# Mutations in a minibinder against a Streptomyces monooxygenase

The target was an antibiotic biosynthesis monooxygenase from the Streptomyces violaceusniger group.

Target sequence: MILRSWSARAPIGNTAAFLDTFKSSILPHMEGFPGYRGCYLLRREEDDQVHIQVLSLWNSPAAVEGFAGTDALTAVVSPAVADLMTDYDTEVRHETVVLDTVTGHDEDPATPKQEDPS

Starting binder sequence: HRSRRAREEEERLERIAERATAQAEREAEERGFSEEEREAFGMKVQFIVFRFIFLQDFDAIERQIERWRERGVPDRRVEALRRLVERLKRLARQ

This is the structural model for those sequences.
Amino acid sequence: MILRSWSARAPIGNTAAFLDTFKSSILPHMEGFPGYRGCYLLRREEDDQVHIQVLSLWNSPAAVEGFAGTDALTAVVSPAVADLMTDYDTEVRHETVVLDTVTGHDEDPATPKQEDPS
Amino acid sequence: HRSRRAREEEERLERIAERATAQAEREAEERGFSEEEREAFGMKVQFIVFRFIFLQDFDAIERQIERWRERGVPDRRVEALRRLVERLKRLARQ
Repeated sequence: MILRSWSARAPIGNTAAFLDTFKSSILPHMEGFPGYRGCYLLRREEDDQVHIQVLSLWNSPAAVEGFAGTDALTAVVSPAVADLMTDYDTEVRHETVVLDTVTGHDEDPATPKQEDPS
Repeated sequence: HRSRRAREEEERLERIAERATAQAEREAEERGFSEEEREAFGMKVQFIVFRFIFLQDFDAIERQIERWRERGVPDRRVEALRRLVERLKRLARQ
């Protein structure tokens, strides 16, 4: 499984517009690619800026290439998103996921747990 | 404002892409693409449509189609993808 990491900074006043664009437009199309497993959209405020990170998960290098193209480390950034940012990654990072206790749970129907007699 | 115009254009392009995708899929079936060929074709259609809607960069799309041809995608599938791109260009100008 591959984690694809993209980061940006936006003026705090542009955060709502980015979140709306991502959730209502970009994400529904990204979810349609075979081998997409999910994502995290992260934020951290610093003064008048917000650091934004999108972490997307993909079944394989081939799956992420289907989304990102053969030049797979080039960021895919629309004009609408670029216009909202102070700066953003033009190249992303890919990491091999060696342990996933969050998104891999759907394929593990019998996770052991202690019963609470309360 | 420029980002509002960009979002409105994306919505217009999304509607165009839905029509063009449906037509490209019908044409692939009519030309006798197998189910596996249609699946492989559909994945590349998604790539093109995503870039059409969000990047609006036909030169980059056409370069990627050429890379697929160079890596062995059959000519009839390449031709179908190029017809999709020409349809997208035509509809976007309307």

All structures and changes in binding described here were computed from predicted interfaces, and none was measured.

Mutant 1. A6H changed the binder's Ala6, which lay in helix 1 against the target's Ala80. The mutation was predicted to stabilize the complex and entered the parent sequence. His6 kept that contact, reached the target's Pro79 and hydrogen-bonded to its Asp83. The imidazole probably suited this spot because it offered both a flat face for packing and a polar edge for the carboxylate.

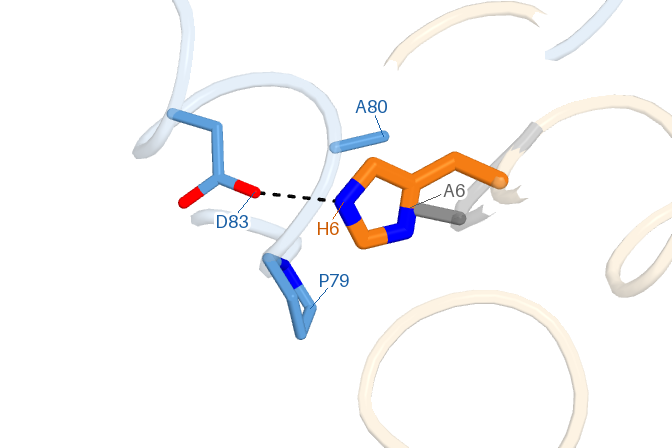
A6H beside target Pro79, Ala80 and Asp83, with the old side chain in gray, the new one in orange and the target's residues in blue. Only one of the repeated predictions is pictured each time, with dashes for its possible hydrogen bonds; the text goes by what most predictions agree on, which may be fewer bonds.

Mutant 2. R51H replaced an arginine in binder helix 2 that hydrogen-bonded to the target backbone at Phe67 and Ala68. Predicted binding was sharply reduced, and the mutant was dropped. His51 only grazed target Phe67, and the binder's Glu14 came away from target His29. Histidine was probably too short to reach the same backbone groups, and in this parent sequence nothing seemed to offset the loss.

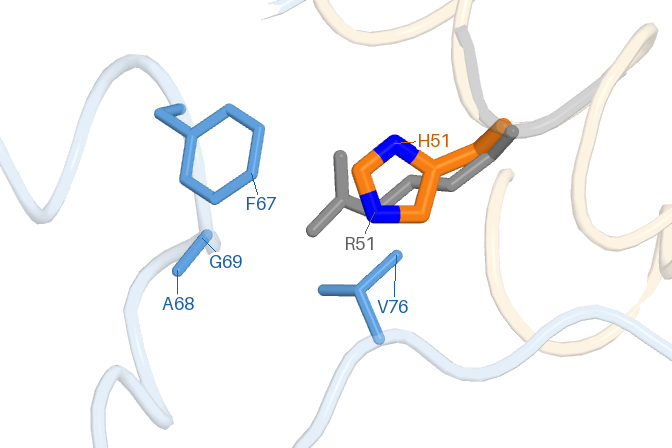
R51H with target Phe67, Ala68, Gly69 and Val76.

Mutant 3. S3T+R7L altered binder helix 1, where Ser3 had no lasting contact and Arg7 only brushed the target's Asp20. The modelled interface improved, and both mutations were kept. Thr3 rested against target Leu84 and Leu7 against target Ala80. Nonpolar surface likely matched this hydrophobic patch better, though neither mutation was tested alone.

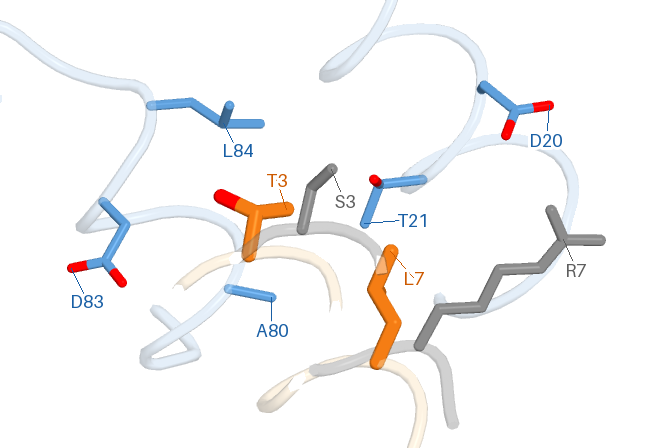
S3T+R7L with target Asp20, Thr21, Ala80, Asp83 and Leu84.

Mutant 4. R2N+R51H+V73A changed helix 1, helix 2 and a loop of the binder. Arg2 had formed a salt bridge with target Asp83, Arg51 had bonded to the backbone of target Phe67 and Ala68, and Val73 had no steady partner. This mutant came out ahead in the prediction and became the parent sequence. Asn2 scarcely reached Asp83, His51 leaned on Ala68, and Ala73 met the target's terminal Ser118. The binder's His6 and Gln64 gained packing against target Asp83 and Gly69, respectively, while its Arg67 traded a salt bridge with target Asp71 for contact with Thr70. Since R51H alone had been costly, the accompanying mutations presumably compensated, perhaps by letting the binder settle differently.

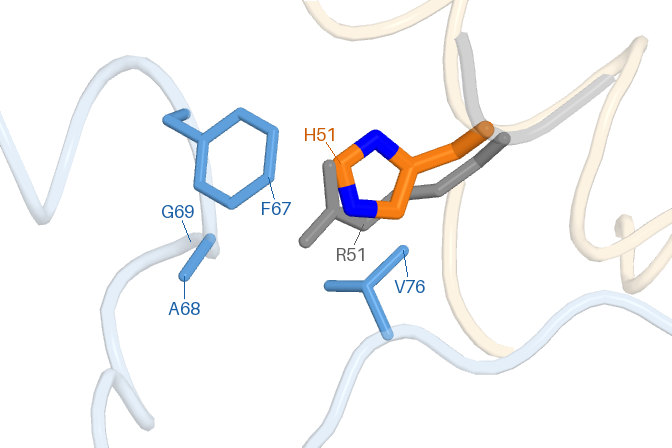
R51H in the triple mutant, with target Phe67, Ala68, Gly69 and Val76.

Mutant 5. V49R put a charge in binder helix 2, where Val49 had made no consistent contact with the target. Predicted binding was essentially unchanged, so valine stayed. Arg49 just skimmed target His29, apparently too lightly to matter.

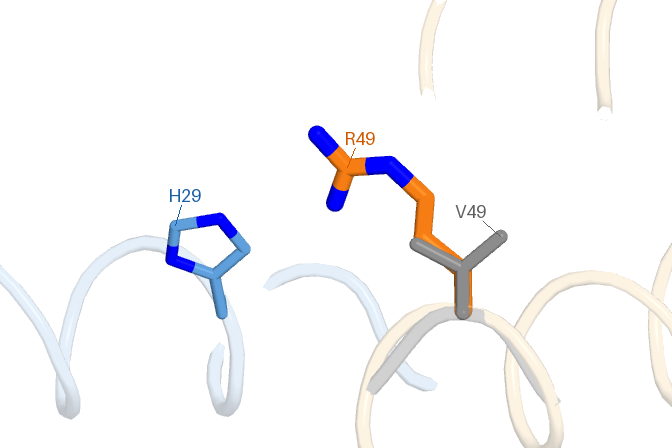
V49R with target His29.

Mutant 6. E39F+H51L introduced hydrophobic side chains into binder helix 2. Glu39 had formed a salt bridge with target Lys113, and His51 had rested on target Ala68. The pair was predicted to destabilize the complex severely and was discarded. The binder could no longer be placed reliably, so there were no new contacts to interpret. Loss of the charge pair may have contributed.

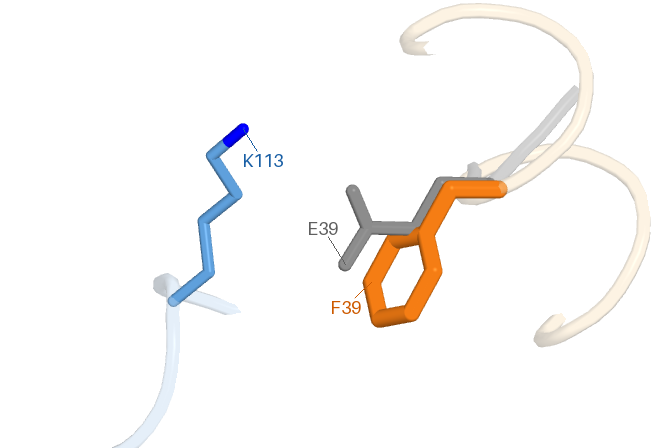
E39F laid onto the parent's pose, with target Lys113.

Mutant 7. E14H+K44Y replaced the binder's Glu14 in helix 1, then hydrogen-bonded to target His29, and its Lys44 in helix 2, bonded to the backbone of target Asp116. The mutant came out behind in the prediction and was set aside. His14 made only glancing contact with His29, and Tyr44 found no stable partner. The rings probably could not reproduce the bonds made by the flexible, charged side chains.

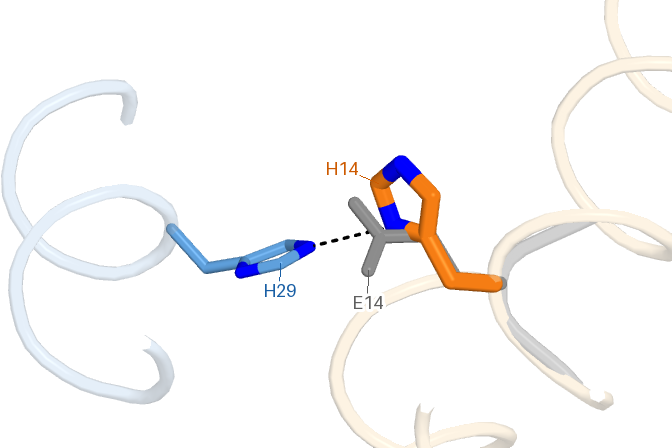
E14H with target His29.

Mutant 8. M43A shortened a residue in binder helix 2 that sat against Pro34 in a target loop. Predicted binding was improved, and the mutation was carried forward. Ala43 still touched Pro34. The binder's Gln46 moved its hydrogen bond from the backbone of target Gly32 to that of His29, and its Phe50 reached target Ile26, although its His6 lost some packing with target Asp83. A methyl group seemed sufficient against the proline, and the smaller bulk may have let helix 2 fit more snugly.

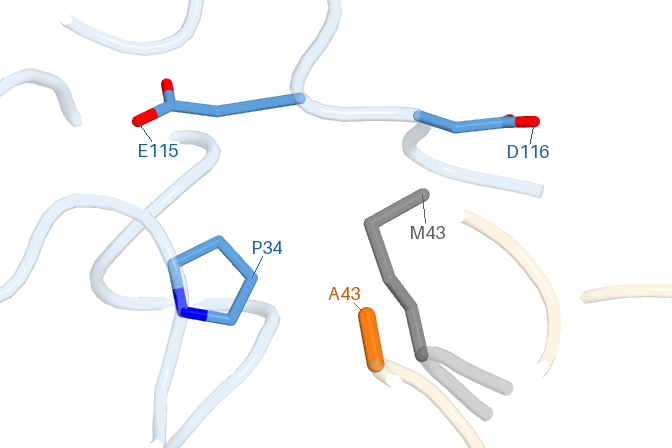
M43A with target Pro34, Glu115 and Asp116.

Mutant 9. F47D+W68S exchanged binder aromatics for small polar residues. Phe47 in helix 2 had covered target Phe67 and Gly69, and Trp68 in helix 3 had touched target Ser118. The modelled interface deteriorated greatly, and the parent sequence was retained. No dependable binding arrangement emerged. A carboxylate next to the target's Phe67 would plausibly be costly to bury, but the missing tryptophan could also have mattered.

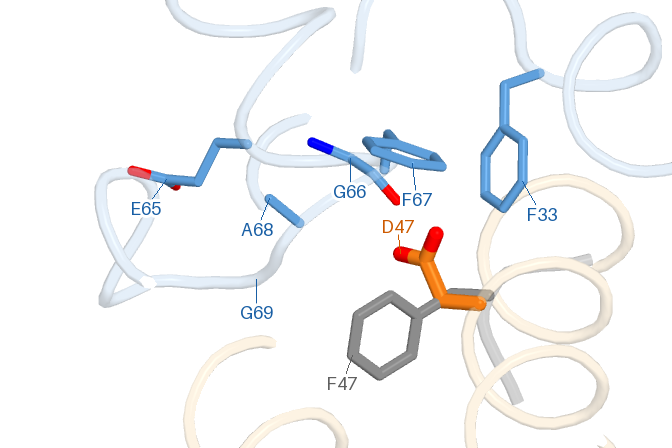
F47D laid onto the parent's pose, with target Phe33 and the stretch from Glu65 to Gly69.

Mutant 10. F50H+R77A affected binder helices 2 and 4. Phe50 had nestled among target Ile26, His29, Phe33, Phe67 and Val76, while Arg77 had formed a salt bridge with target Asp116 and a hydrogen bond with Ser118. The mutant fell far behind in the prediction and was not kept. His50 retained only Phe33, Ala77 had no steady contact, and the binder's Ala43 and Lys44 lost their holds on target Pro34 and Asp116. A smaller, polar ring likely filled the hydrophobic pocket poorly, though its cost could not be separated from that of the lost salt bridge.

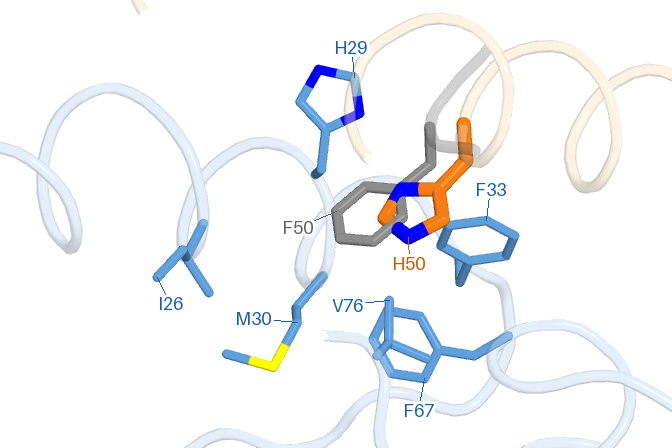
F50H with target Ile26, His29, Met30, Phe33, Phe67 and Val76.

Mutant 11. T3F+A60K enlarged the binder's Thr3, which touched target Leu84 from helix 1, and its Ala60, which had no regular contact from helix 3. Together they were predicted to improve binding, and both joined the parent sequence. Phe3 spanned target Ala17, Ala80 and Leu84, while the binder's Leu7 drew back from Ala80. Lys60 hydrogen-bonded to the backbone of target Ala68, once a partner of the binder's Arg51. Broader hydrophobic cover, the new bond or both could explain the gain.

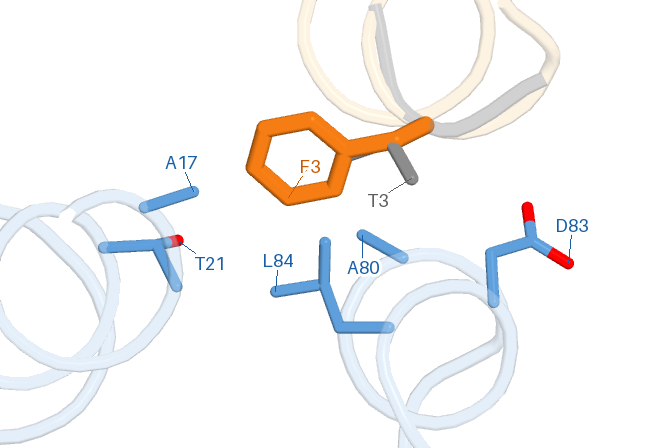
T3F with target Ala17, Thr21, Ala80, Asp83 and Leu84.

Mutant 12. F54N replaced a ring in binder helix 2 that lay across Ser25, Ile26 and His29 of a target helix. This single mutation was predicted to impair binding severely, so Phe54 remained. Asn54 touched target Ser78 instead, and the binder's Phe50 and Leu55 lost contact with target Ile26 and Val77, respectively. The large nonpolar ring probably both covered the helix and kept its neighbors seated.

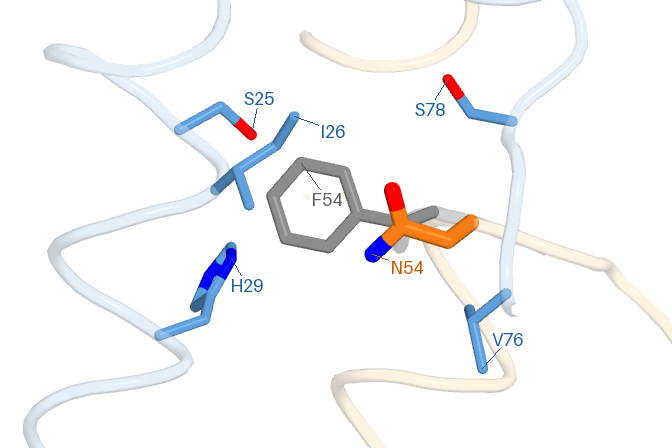
F54N with target Ser25, Ile26, His29, Val76 and Ser78.

Mutant 13. Q46I+Q64E changed glutamines in binder helices 2 and 3. Gln46 had touched target Gly32 and Phe33 and bonded to the His29 backbone, while Gln64 had touched target Gly69 and bonded to Thr70. The mutant came out about level in the prediction and was not adopted. Ile46 preserved the packing without the hydrogen bond, and Glu64 still bonded to the backbone and side chain of Thr70. The substitutes apparently did much the same work.

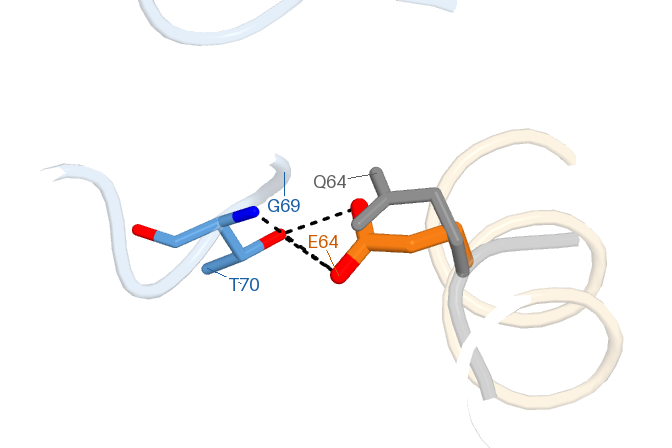
Q64E with target Gly69 and Thr70.

Mutant 14. L7A+L55Y altered the binder's Leu7 in helix 1, in faint contact with target Thr21 and Ala80, and its Leu55 in helix 2, pressed against target Val76 and Val77. Predicted binding was reduced, and neither mutation was kept. Ala7 barely reached Ala80, and Tyr55 only skirted the target loop from Thr74 to Val77. Leucine likely fitted the valines better than a bulky phenol did, although trimming Leu7 may have added to the loss.

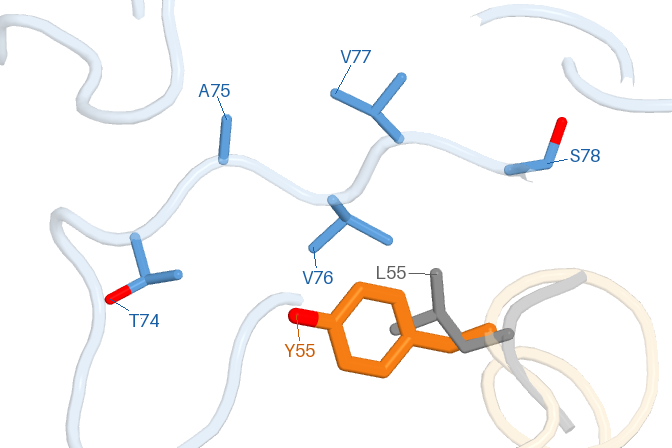
L55Y with target Thr74, Ala75, Val76, Val77 and Ser78.

Mutant 15. F3V+F50W shrank the binder's Phe3, which covered target Ala17, Ala80 and Leu84, and enlarged its Phe50, surrounded by target Ile26, His29, Met30, Phe33, Phe67 and Val76. The modelled interface deteriorated, leaving the parent sequence in place. Val3 touched target Asp83 and Leu84 but missed the alanines, whereas Trp50 kept all the pocket partners. Reduced cover at position 3 was a plausible cause, but a poorer fit of tryptophan could not be excluded.

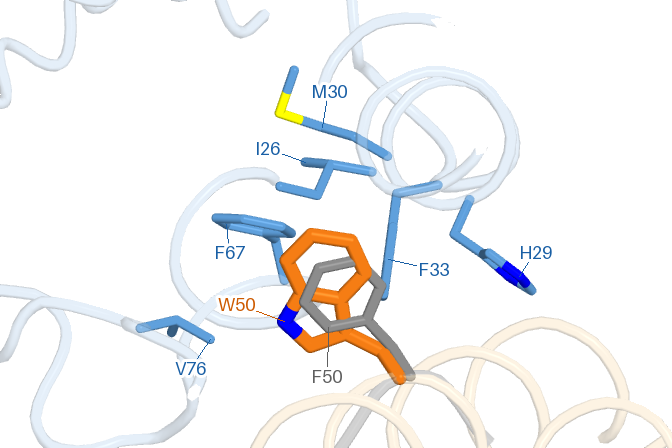
F50W with target Ile26, His29, Met30, Phe33, Phe67 and Val76.

Mutant 16. A73R lengthened the binder loop residue that rested against target Ser118. The mutation was predicted to destabilize the complex and was rejected. Arg73 made no lasting contact, and the binder's Lys44, Trp68 and Arg71 also stopped packing against Ser118. A small residue here probably left room for the end of the target chain, which valine had not engaged either.

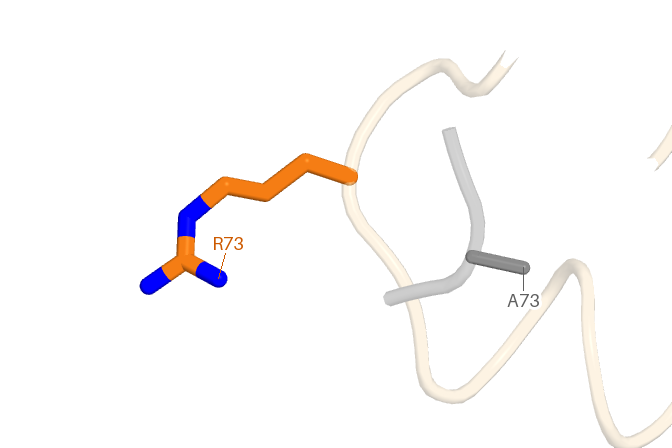
A73R with the parent binder laid onto the new pose and no target residue near enough to draw.

Mutant 17. F47M+F50W+L55N changed binder helix 2, where Phe47 met target Phe67 and Gly69, Phe50 filled the hydrophobic pocket, and Leu55 met target Val76 and Val77. The combination was predicted to impair binding and was not carried forward. Trp50 again kept the pocket contacts, but Met47 touched the target only lightly, Asn55 lost Val77, and the binder's Ala43 parted from target Pro34. Looser packing around the pocket was a likely cause, though no single mutation could be blamed.

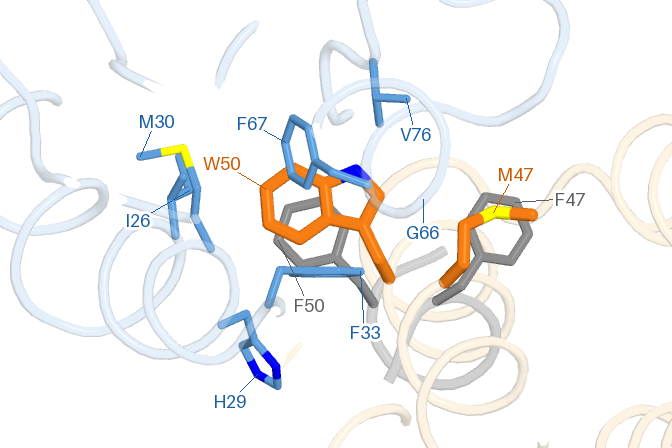
F47M and F50W with target Ile26, His29, Met30, Phe33, Gly66, Phe67 and Val76.

The best design overall was mutant 11, which differed from the start by R2N+S3F+A6H+R7L+M43A+R51H+A60K+V73A. It came out far ahead of the starting binder in the prediction, with a confidently modelled interface.

Final binder sequence: HNFRRHLEEEERLERIAERATAQAEREAEERGFSEEEREAFGAKVQFIVFHFIFLQDFDKIERQIERWRERGAPDRRVEALRRLVERLKRLARQ

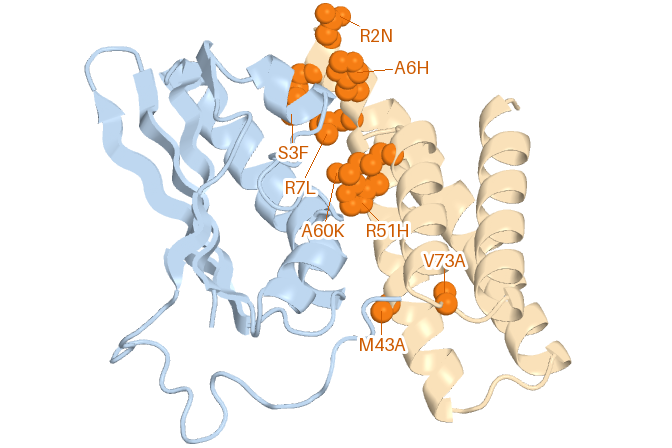
The whole final complex, with the target in pale blue, the binder in pale orange and the side chains that differ from the start as orange spheres.

The predictions favored a hydrophobic face on binder helix 2, with Phe50 in the pocket formed by target Ile26, His29, Met30, Phe33, Phe67 and Val76. Around it, the binder's Phe54 covered target Ser25, Ile26 and His29, its Phe47 met target Phe67 and Gly69, and its Leu55 met target Val76 and Val77. The evidence was clearest for Phe54, the only one of these mutated alone. On binder helix 1, they favored histidine at position 6, facing target Asp83, and probably a large nonpolar residue at position 3. Alanine was preferred at binder positions 43 and 73, beside target Pro34 and Ser118.

Around this core, the favored design used polar binder side chains: Lys60 for the backbone of target Ala68, glutamine (or apparently glutamate) at position 64 for target Thr70, and Lys44, Arg71 and Arg77 for the target's acidic tail. The predictions argued against bulk at positions 43 and 73, against small or polar replacements on the hydrophobic face and, less certainly, against tryptophan at position 50 or removal of the charged residues at 14, 39, 44 and 77.